User: What is the target?

Reply: It is SpoVG, a bacterial septation protein, or possibly one domain of it. The binder is a nanobody.

User: These are the starting sequences, each numbered sequentially rather than by an antibody scheme.

Target: MSEELSLKVVRLHRFDGESKTKAFVDISLGDFIIKGLRVLEGKKGLFLGMPQEKAKDGKWYNAFYPITKEARQSLSDLVLAAYQE

Nanobody: EVQLVESGGGLVQAGDSLRLSCTASGRTFGLKARAWFRQAPGKEREFVSVINTLDGWTDYADSVRGRFSISADSAKNTVYLQMNSLKPEDTAVYYCAVGNDLYDDEVDDPEEYHHWGQGTQVTVSS

Backbone model:
């Protein structure tokens, strides 16, 4: 059978304010949970933001992120579709 | 200890072209945005262009759209800015920067970028 890890949205919390952040999203990646993805509204529409952690230098770094174009697109499609339902 | 080195600046005439290069060294894994900013004398540093090296997505400031083109060579960890149809108002120190895999609204905010080069001077005479 397939050995591919499945991606699923497991929690989606929408915001009704004027914030650029429109939702926080948690996903599963197989047997793992990834928390803190974001749906963001920009000047060109909605886009996916990755979970971030603040480093000792005061800058925010992505804690979880795709390393291929295809992985990013798949994740974005999944999360944004869930948000727009 | 990421280091960015710009090159390719110089003095040119209005209408000329220049190509800037920025080579990154050190650990840039996960920092997929490569951007150019510029700062003219007496002005604030302003966004010029960005490429997201994960997927090739690009954006440009309105003042350079159609004249400037950003590209990347991932094998050399280098980003390029091709500047065509240069104008005197393009005169500035050009800085490259790296940040997270930025998209859309956050690309023109210098605070979103983690590391900066020393800058290269571009002077366009009329």
């Amino acid at each position: 059978m397939s050995e591919e890890l499945s991606l699923k949205v497991v929690r989606l919390h929408r915001f009704d304010g004027e914030s650029k952040t429109k939702a926080f999203v948690d996903i599963s990646l197989g047997d793992f949970i990834i928390k803190g993805l974001r749906v963001l509204e920009g000047k060109k529409g909605l886009f996916l933001g990755m979970p971030q952690e603040k480093a000792k230098d005061g800058k925010w770094y992505n804690a979880f992120y795709p390393i291929t174009k295809e992985a990013r697109q798949s994740l974005s499609d999944l999360v944004l579709a869930a948000y727009q339902e | 200890e990421v280091q960015l080195v710009e090159s390719g600046g110089g003095l040119v005439q209005a209408g000329d072209s220049l190509r800037l290069s920025c080579t990154a060294s050190g650990r840039t894994f996960g920092l997929k945005a490569r951007a150019w900013f510029r700062q003219a004398p007496g002005k604030e540093r302003e966004f010029v262009s960005v490429i997201n090296t994960l997927d090739g997505w690009t954006d440009y400031a309105d003042s350079v759209r159609g004249r400037f083109s950003i590209s990347a060579d991932s094998a050399k960890n280098t980003v390029y800015l091709q500047m065509n149809s240069l104008k005197p108002e393009d005169t500035a120190v050009y800085y490259c920067a790296v940040g997270n895999d930025l998209y859309d609204d956050e690309v023109d905010d210098p605070e979103e970028y983690h590391h900066w080069g020393q800058g290269t001077q571009v002077t366009v005479s009329s």

Where does the nanobody sit?

Reply: Its CDR3 meets the target's Gly42–Lys44 loop, Phe47 and the Lys59–Asn62 strand. CDR1 lies against target Tyr61 and Tyr65, and CDR2 mainly against Ile67–Arg72. Every structure and outcome here is computed by a prediction model, not measured. Each trial mutates the best binder so far, called the parent.

User: The first trial is Leu54Gly/His114Arg. Leu54, in CDR2, rests on target Ile67, Thr68 and Arg72. His114, in CDR3, touches target Lys59 and Tyr61 and hydrogen-bonds to the Trp60 backbone. How does the variant compare?

Reply: It is predicted to fall far short, with no reliable placement on the target. Glycine removes a hydrophobic side chain, and arginine brings positive charge toward Lys59. Either could be responsible.

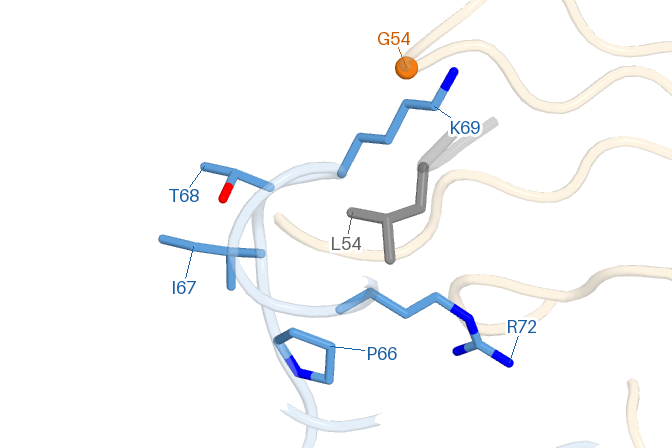
Leu54Gly is shown near target Ile67, Thr68 and Arg72, with the old side chain gray, the new one orange and target residues blue. Only one of the repeated predictions is pictured each time, with dashes for its possible hydrogen bonds; a bond that most other predictions lack is treated as absent in the text.

User: Next is Asn100Pro/His114Lys. Asn100, in CDR3, touches target Asn62 and, like His114, bonds to the Trp60 backbone. What is the impact on binding?

Reply: Strongly negative, the model predicts, and the pose is uncertain. Proline cannot donate a hydrogen bond, and lysine may be repelled by target Lys59.

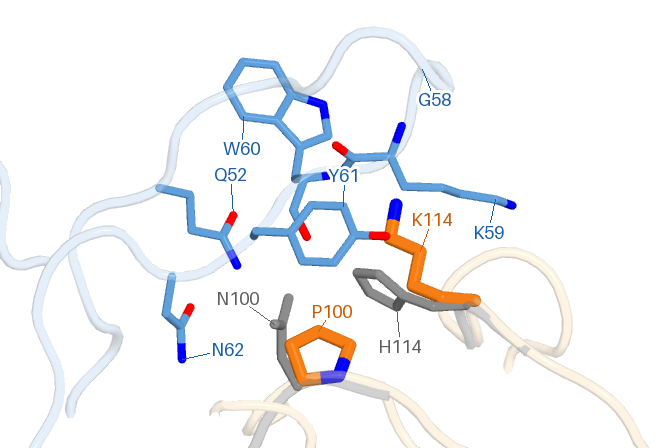
Asn100Pro/His114Lys is laid onto the parent's pose beside target Lys59, Trp60, Tyr61 and Asn62.

User: True or false: Leu54Phe/Asn100Thr, changing the contacts with target Ile67 and Trp60, boosts affinity.

Reply: False; predicted affinity goes down, and no dependable pose emerges. Phenylalanine may fit leucine's space poorly, or threonine may not reproduce asparagine's bonding.

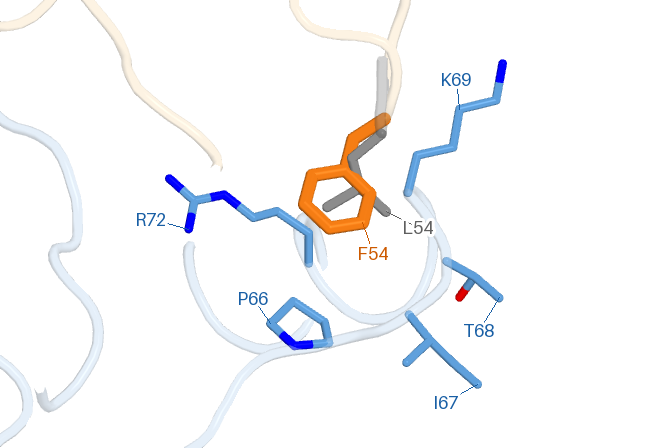
Leu54Phe is shown with target Ile67, Thr68, Lys69 and Arg72.

User: Phe29, in CDR1, lies on target Tyr65. Asp104, in CDR3, touches target Gly42, Lys43 and Phe47 and bonds to the backbone of Lys43 and Lys44. Does Phe29Ser/Asp104Gly bind less or more avidly?

Reply: Less avidly, by prediction. Ser29 only grazes target Tyr61, and Gly104 holds no lasting contact. The binder shifts, gaining some contacts but pulling Leu54 off target Thr68 and Arg72. Losing an acid that grips the lysine loop is a plausible cause.

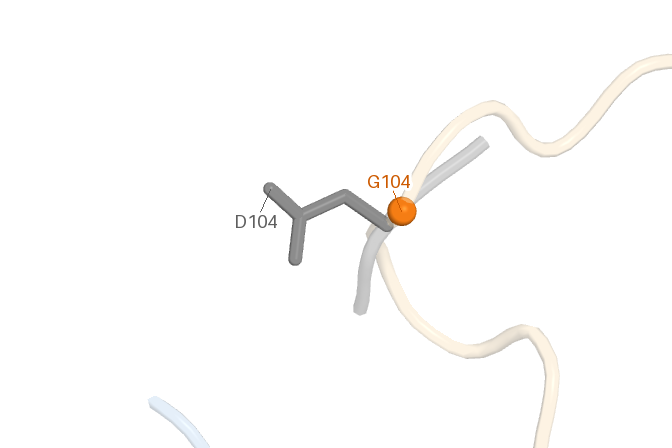
Asp104Gly is shown with the parent laid onto the new pose and no target residue near enough to draw.

User: Evaluate Phe29Glu/Tyr103His. Phe29 lies on target Tyr65, while Tyr103, in CDR3, leans on target Phe47 and Arg72 and hydrogen-bonds to that arginine.

Reply: It is predicted to outperform the parent, and both mutations carry forward. Glu29 just brushes Tyr65, and His103 keeps Phe47 but leaves Arg72. Binder Asp55 now forms a salt bridge with Arg72, Leu54 reaches target Lys69, and Asn100 reaches target Tyr61, though Asp59 loses its bridge to target Lys44. The smaller ring may give acids better access to Arg72, and extra negative charge may suit this basic site.

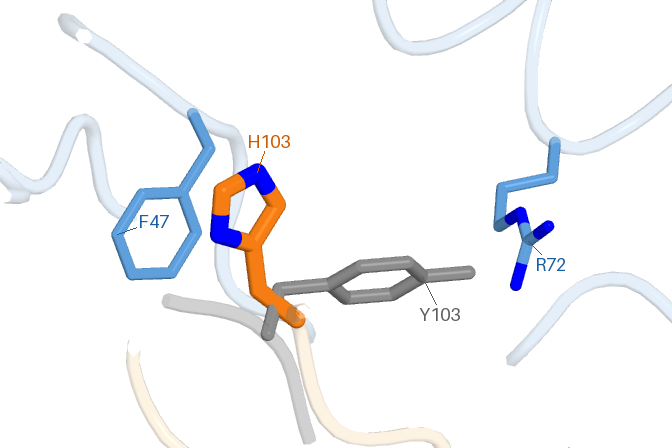
Tyr103His is shown with target Phe47 and Arg72.

User: Leu54 now covers target Ile67, Thr68, Lys69 and Arg72, and CDR3's Asp101 forms a salt bridge with Arg72. Does Leu54Glu/Asp101Tyr compromise binding?

Reply: Yes, severely in the prediction, which finds no trustworthy pose. Charge may be unwelcome against Ile67, and tyrosine cannot keep the salt bridge.

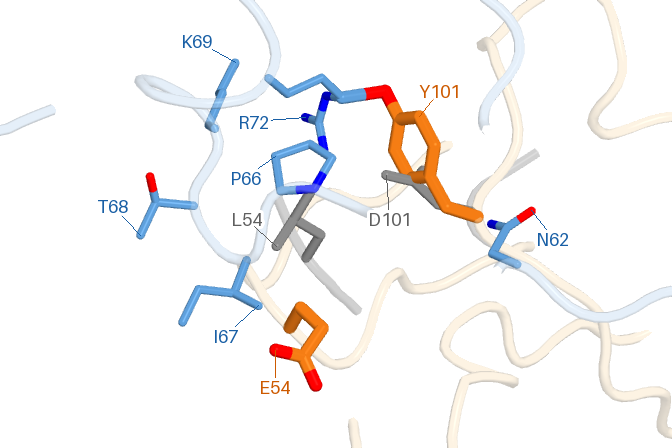
Leu54Glu/Asp101Tyr is shown with target Asn62, Ile67, Lys69 and Arg72.

User: Leu31, in CDR1, rests on target Tyr61. How does Leu31Ile/Leu54Asn compare, changing that contact and the one at target Ile67?

Reply: It falls far short in the model, without a settled pose. Asparagine is near leucine's size but polar, so it probably suits Ile67 poorly. Isoleucine's different branching could also matter.

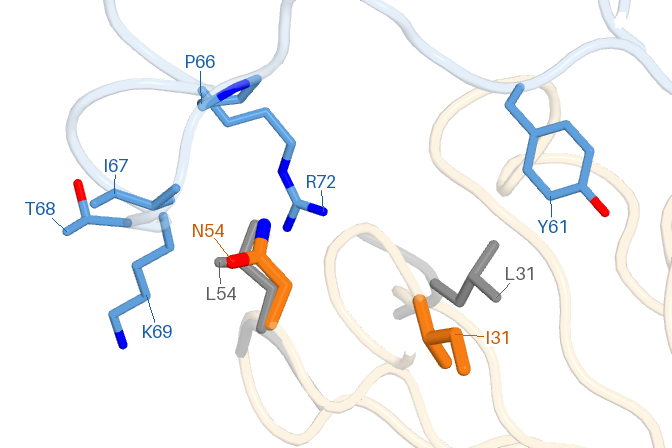
Leu31Ile/Leu54Asn is laid onto the parent's pose near target Tyr61, Ile67 and Arg72.

User: Trp57, in CDR2, has no consistent target contact, and His103 sits on target Phe47. What is the impact of Trp57Arg/His103Tyr?

Reply: Negative, according to the prediction. Tyr103 keeps Phe47 and bonds to the target's Leu48 backbone, but Asn100 loses target Tyr61. Arg57 lands near target Arg72, suggesting repulsion, so the restored tyrosine cannot be blamed alone.

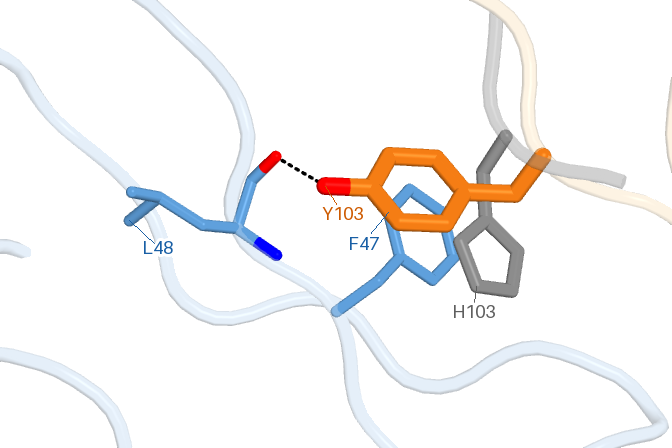
His103Tyr is shown with target Phe47 and Leu48.

User: In this parent, Asp104 forms a salt bridge with target Lys44, while Asp105 touches target Gly42 and Lys43 and bonds to the Lys43 and Lys44 backbone. True or false: Asp104Trp/Asp105Thr boosts affinity.

Reply: False; computed affinity drops. Both new residues merely lie against Lys44, without the bridge or backbone bonds. Leu54 also loses target Lys69, and Asn100 loses target Tyr61. The loop probably prefers carboxylates, which can pair with lysines and accept bonds from backbone amides.

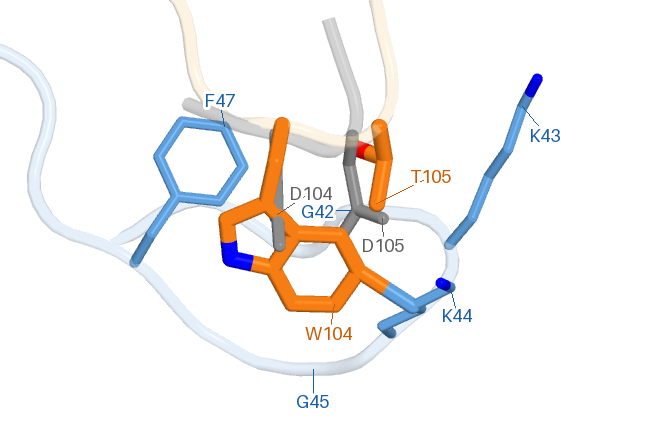
Asp104Trp/Asp105Thr is shown with target Gly42, Lys43, Lys44 and Phe47.

User: Asn100 now touches target Tyr61 and Asn62 and bonds to the Trp60 and Asn62 backbone, while Asp101 pairs with target Arg72. Does Asn100Met/Asp101Trp bind less or more avidly?

Reply: Far less avidly, the model expects, and it cannot place the binder with confidence. Two larger, mostly nonpolar side chains probably cannot replace those polar interactions.

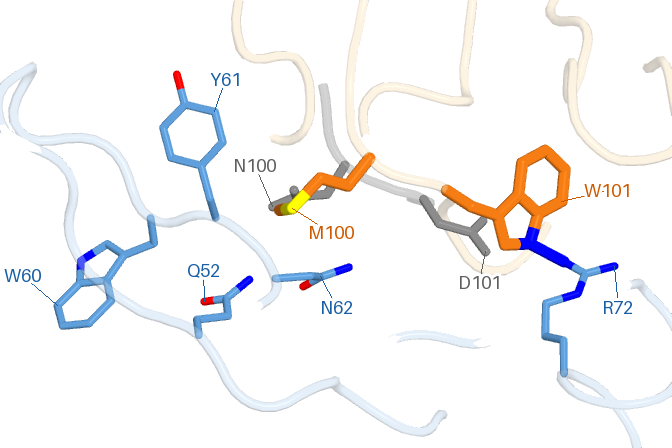
Asn100Met/Asp101Trp is shown with target Trp60, Tyr61, Asn62 and Arg72.

User: Evaluate Leu54Phe/His103Tyr, which alters the residues resting on target Ile67 and Phe47.

Reply: It is predicted to underperform badly, with no reliable pose. Tyr103 allows a defined pose in other designs, whereas neither Phe54 variant has one, which casts more suspicion on the phenylalanine.

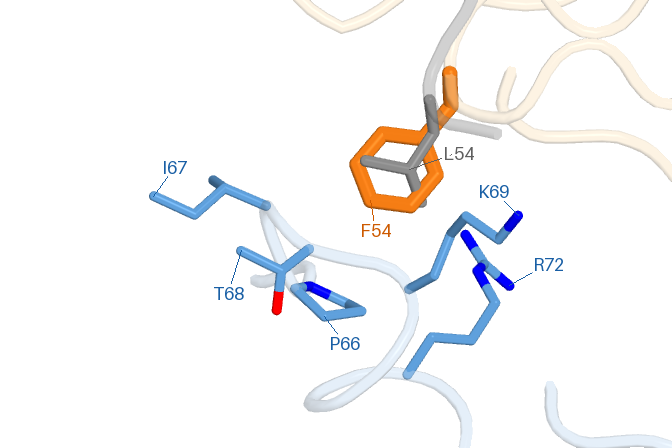
Leu54Phe is shown beside target Pro66, Ile67, Thr68 and Arg72.

User: Asp105 holds the backbone of the target's lysine loop, and His114 touches target Lys59, Trp60 and Tyr61. Does Asp105Glu/His114Asn compromise binding?

Reply: No, it is a predicted improvement and becomes the parent. Glu105 keeps the backbone bonds and adds packing against target Lys44, perhaps through its longer reach. Asn114 preserves histidine's contacts, including the Trp60 backbone bond, while Leu54 loses target Lys69. Neither mutation can be credited separately.

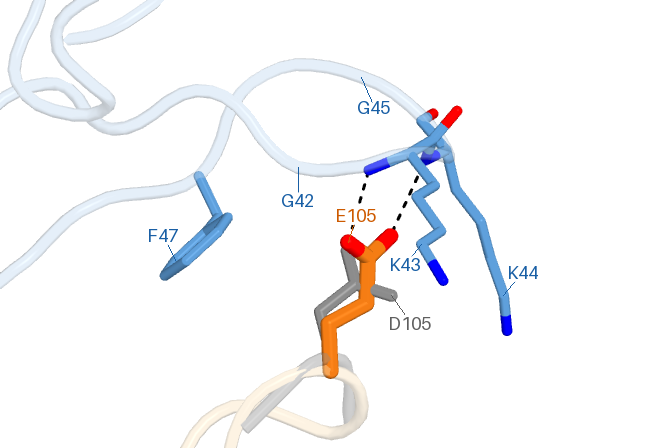
Asp105Glu is shown with target Gly42, Lys43, Lys44 and Phe47.

User: Asn52, in CDR2, grazes target Arg72, and His115, in CDR3, hydrogen-bonds to target Tyr61. How does Asn52Tyr/His115Ile compare?

Reply: It falls far short in predicted affinity. Tyr52 presses on Arg72, and Ile115 touches target Lys59 instead of bonding to Tyr61. The binder moves, bringing its N-terminus onto the target while Leu54 loses target Thr68 and Arg72 and Asn100 loses its Trp60 bond. Added bulk or the missing histidine bond may dislodge it.

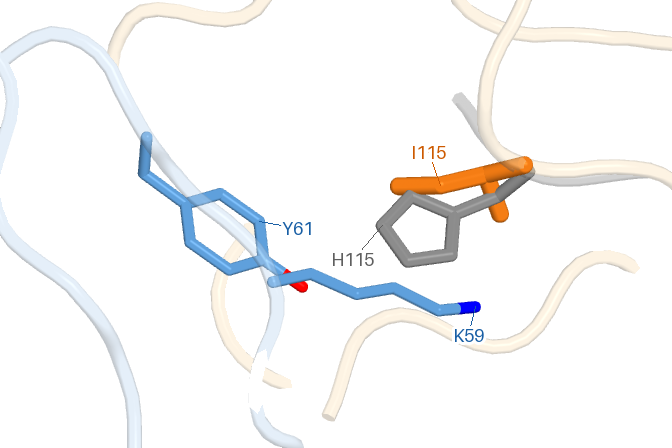
His115Ile is shown near target Lys59 and Tyr61, with the parent laid onto the new pose.

User: Lys32, in CDR1, has no stable target contact, and Glu111, in CDR3, now only skims target Lys59. What is the impact of Lys32Tyr/Glu111Ser?

Reply: Positive, the model predicts, so both are kept. Tyr32 lies against target Tyr65 and bonds to the Pro66 backbone, while Ser111 makes no lasting contact. Asn52 gains a hydrogen bond to target Arg72, and Leu54 regains target Lys69. Asp101 loses packing against Arg72 but keeps its salt bridge. Tyrosine, offering both a ring and a hydroxyl, seems the likelier contributor.

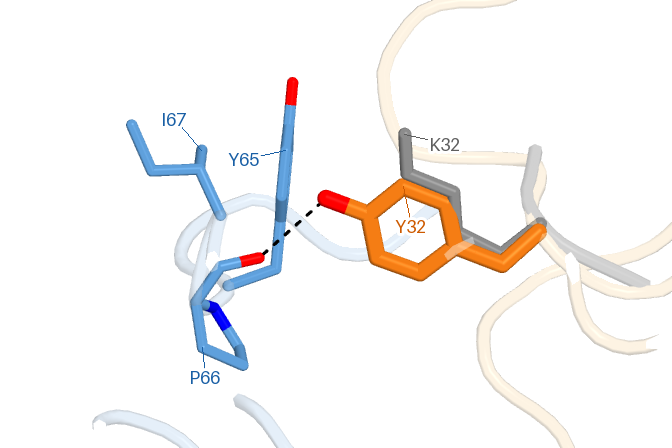
Lys32Tyr is shown with target Tyr65, Pro66 and Ile67.

User: True or false: Tyr32Lys/Asp101Tyr, replacing those partners of target Tyr65 and Arg72, boosts affinity.

Reply: False; predicted affinity falls sharply. Lys32 hardly reaches Tyr65, Tyr101 has no steady partner, and the contacts just gained by Asn52 and Leu54 disappear. Losing the ring contact and the salt bridge together probably explains it.

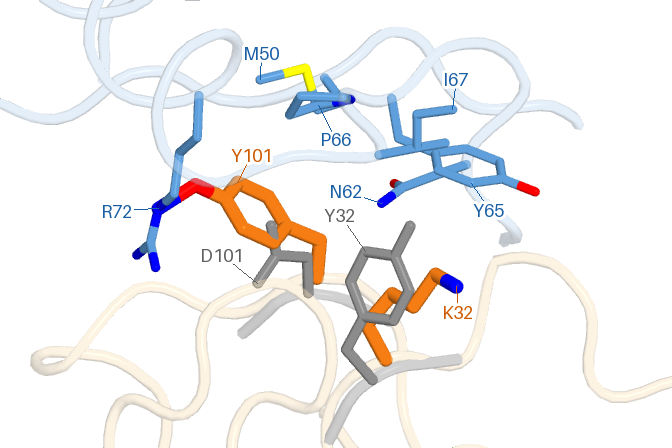
Tyr32Lys/Asp101Tyr is shown with target Tyr65, Pro66 and Arg72.

User: Leu54 rests on target Ile67, Thr68 and Lys69, and Asn100 still bonds to the Trp60 and Asn62 backbone. Does Leu54Tyr/Asn100Tyr bind less or more avidly?

Reply: Much less avidly, by prediction, with no credible pose. Large rings may crowd either site, though poor results with smaller replacements suggest that shape and chemistry matter too.

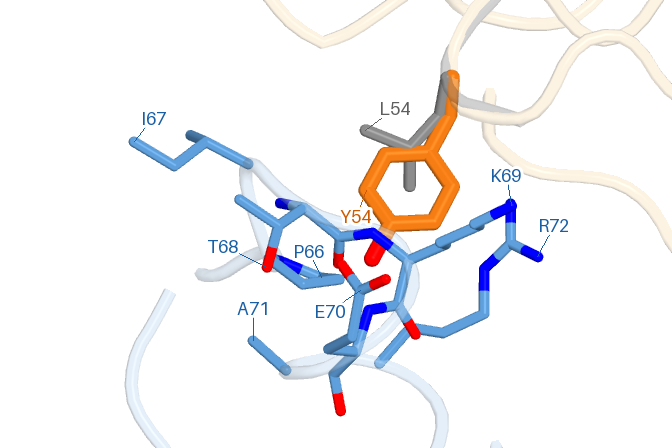
Leu54Tyr is laid onto the parent's pose near target Ile67, Thr68, Lys69 and Arg72.

User: Which design is best overall?

Reply: The one carrying Phe29Glu/Lys32Tyr/Tyr103His/Asp105Glu/Glu111Ser/His114Asn. It is predicted to bind far better than the starting nanobody, with a confidently modelled interface.

Final sequence: EVQLVESGGGLVQAGDSLRLSCTASGRTEGLYARAWFRQAPGKEREFVSVINTLDGWTDYADSVRGRFSISADSAKNTVYLQMNSLKPEDTAVYYCAVGNDLHDEEVDDPSEYNHWGQGTQVTVSS

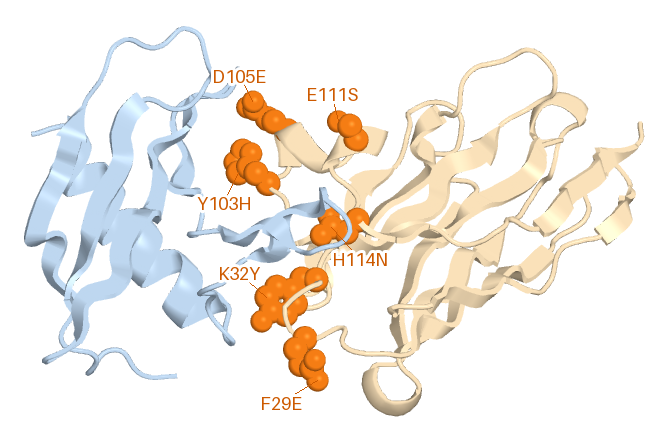
The whole final complex shows the target in pale blue, the binder in pale orange and the side chains that differ from the start as orange spheres.

User: What does this target want from a binder?

Reply: The predictions favor acids facing its basic patches: binder Asp55 and Asp101 at target Arg72, Glu105 at the Lys43–Lys44 backbone, and Glu106 at Lys20. Along the target's Trp60–Asn62 strand they favor compact hydrogen-bonding residues, namely Asn100, Asn114 and His115, with Asn52 playing a similar role at Arg72. Packing comes from binder Leu54 on target Ile67–Lys69, Leu31 on Tyr61, Tyr32 on Tyr65 and His103 on Phe47.

Mutations come in pairs, so individual effects remain inferences, but every variant replacing Leu54 or Asn100 loses a reliable pose. The predictions also argue against bulky rings at binder positions 52 and 101, stripping the acids from 104 and 105, and placing positive charge near target Lys59 or Arg72.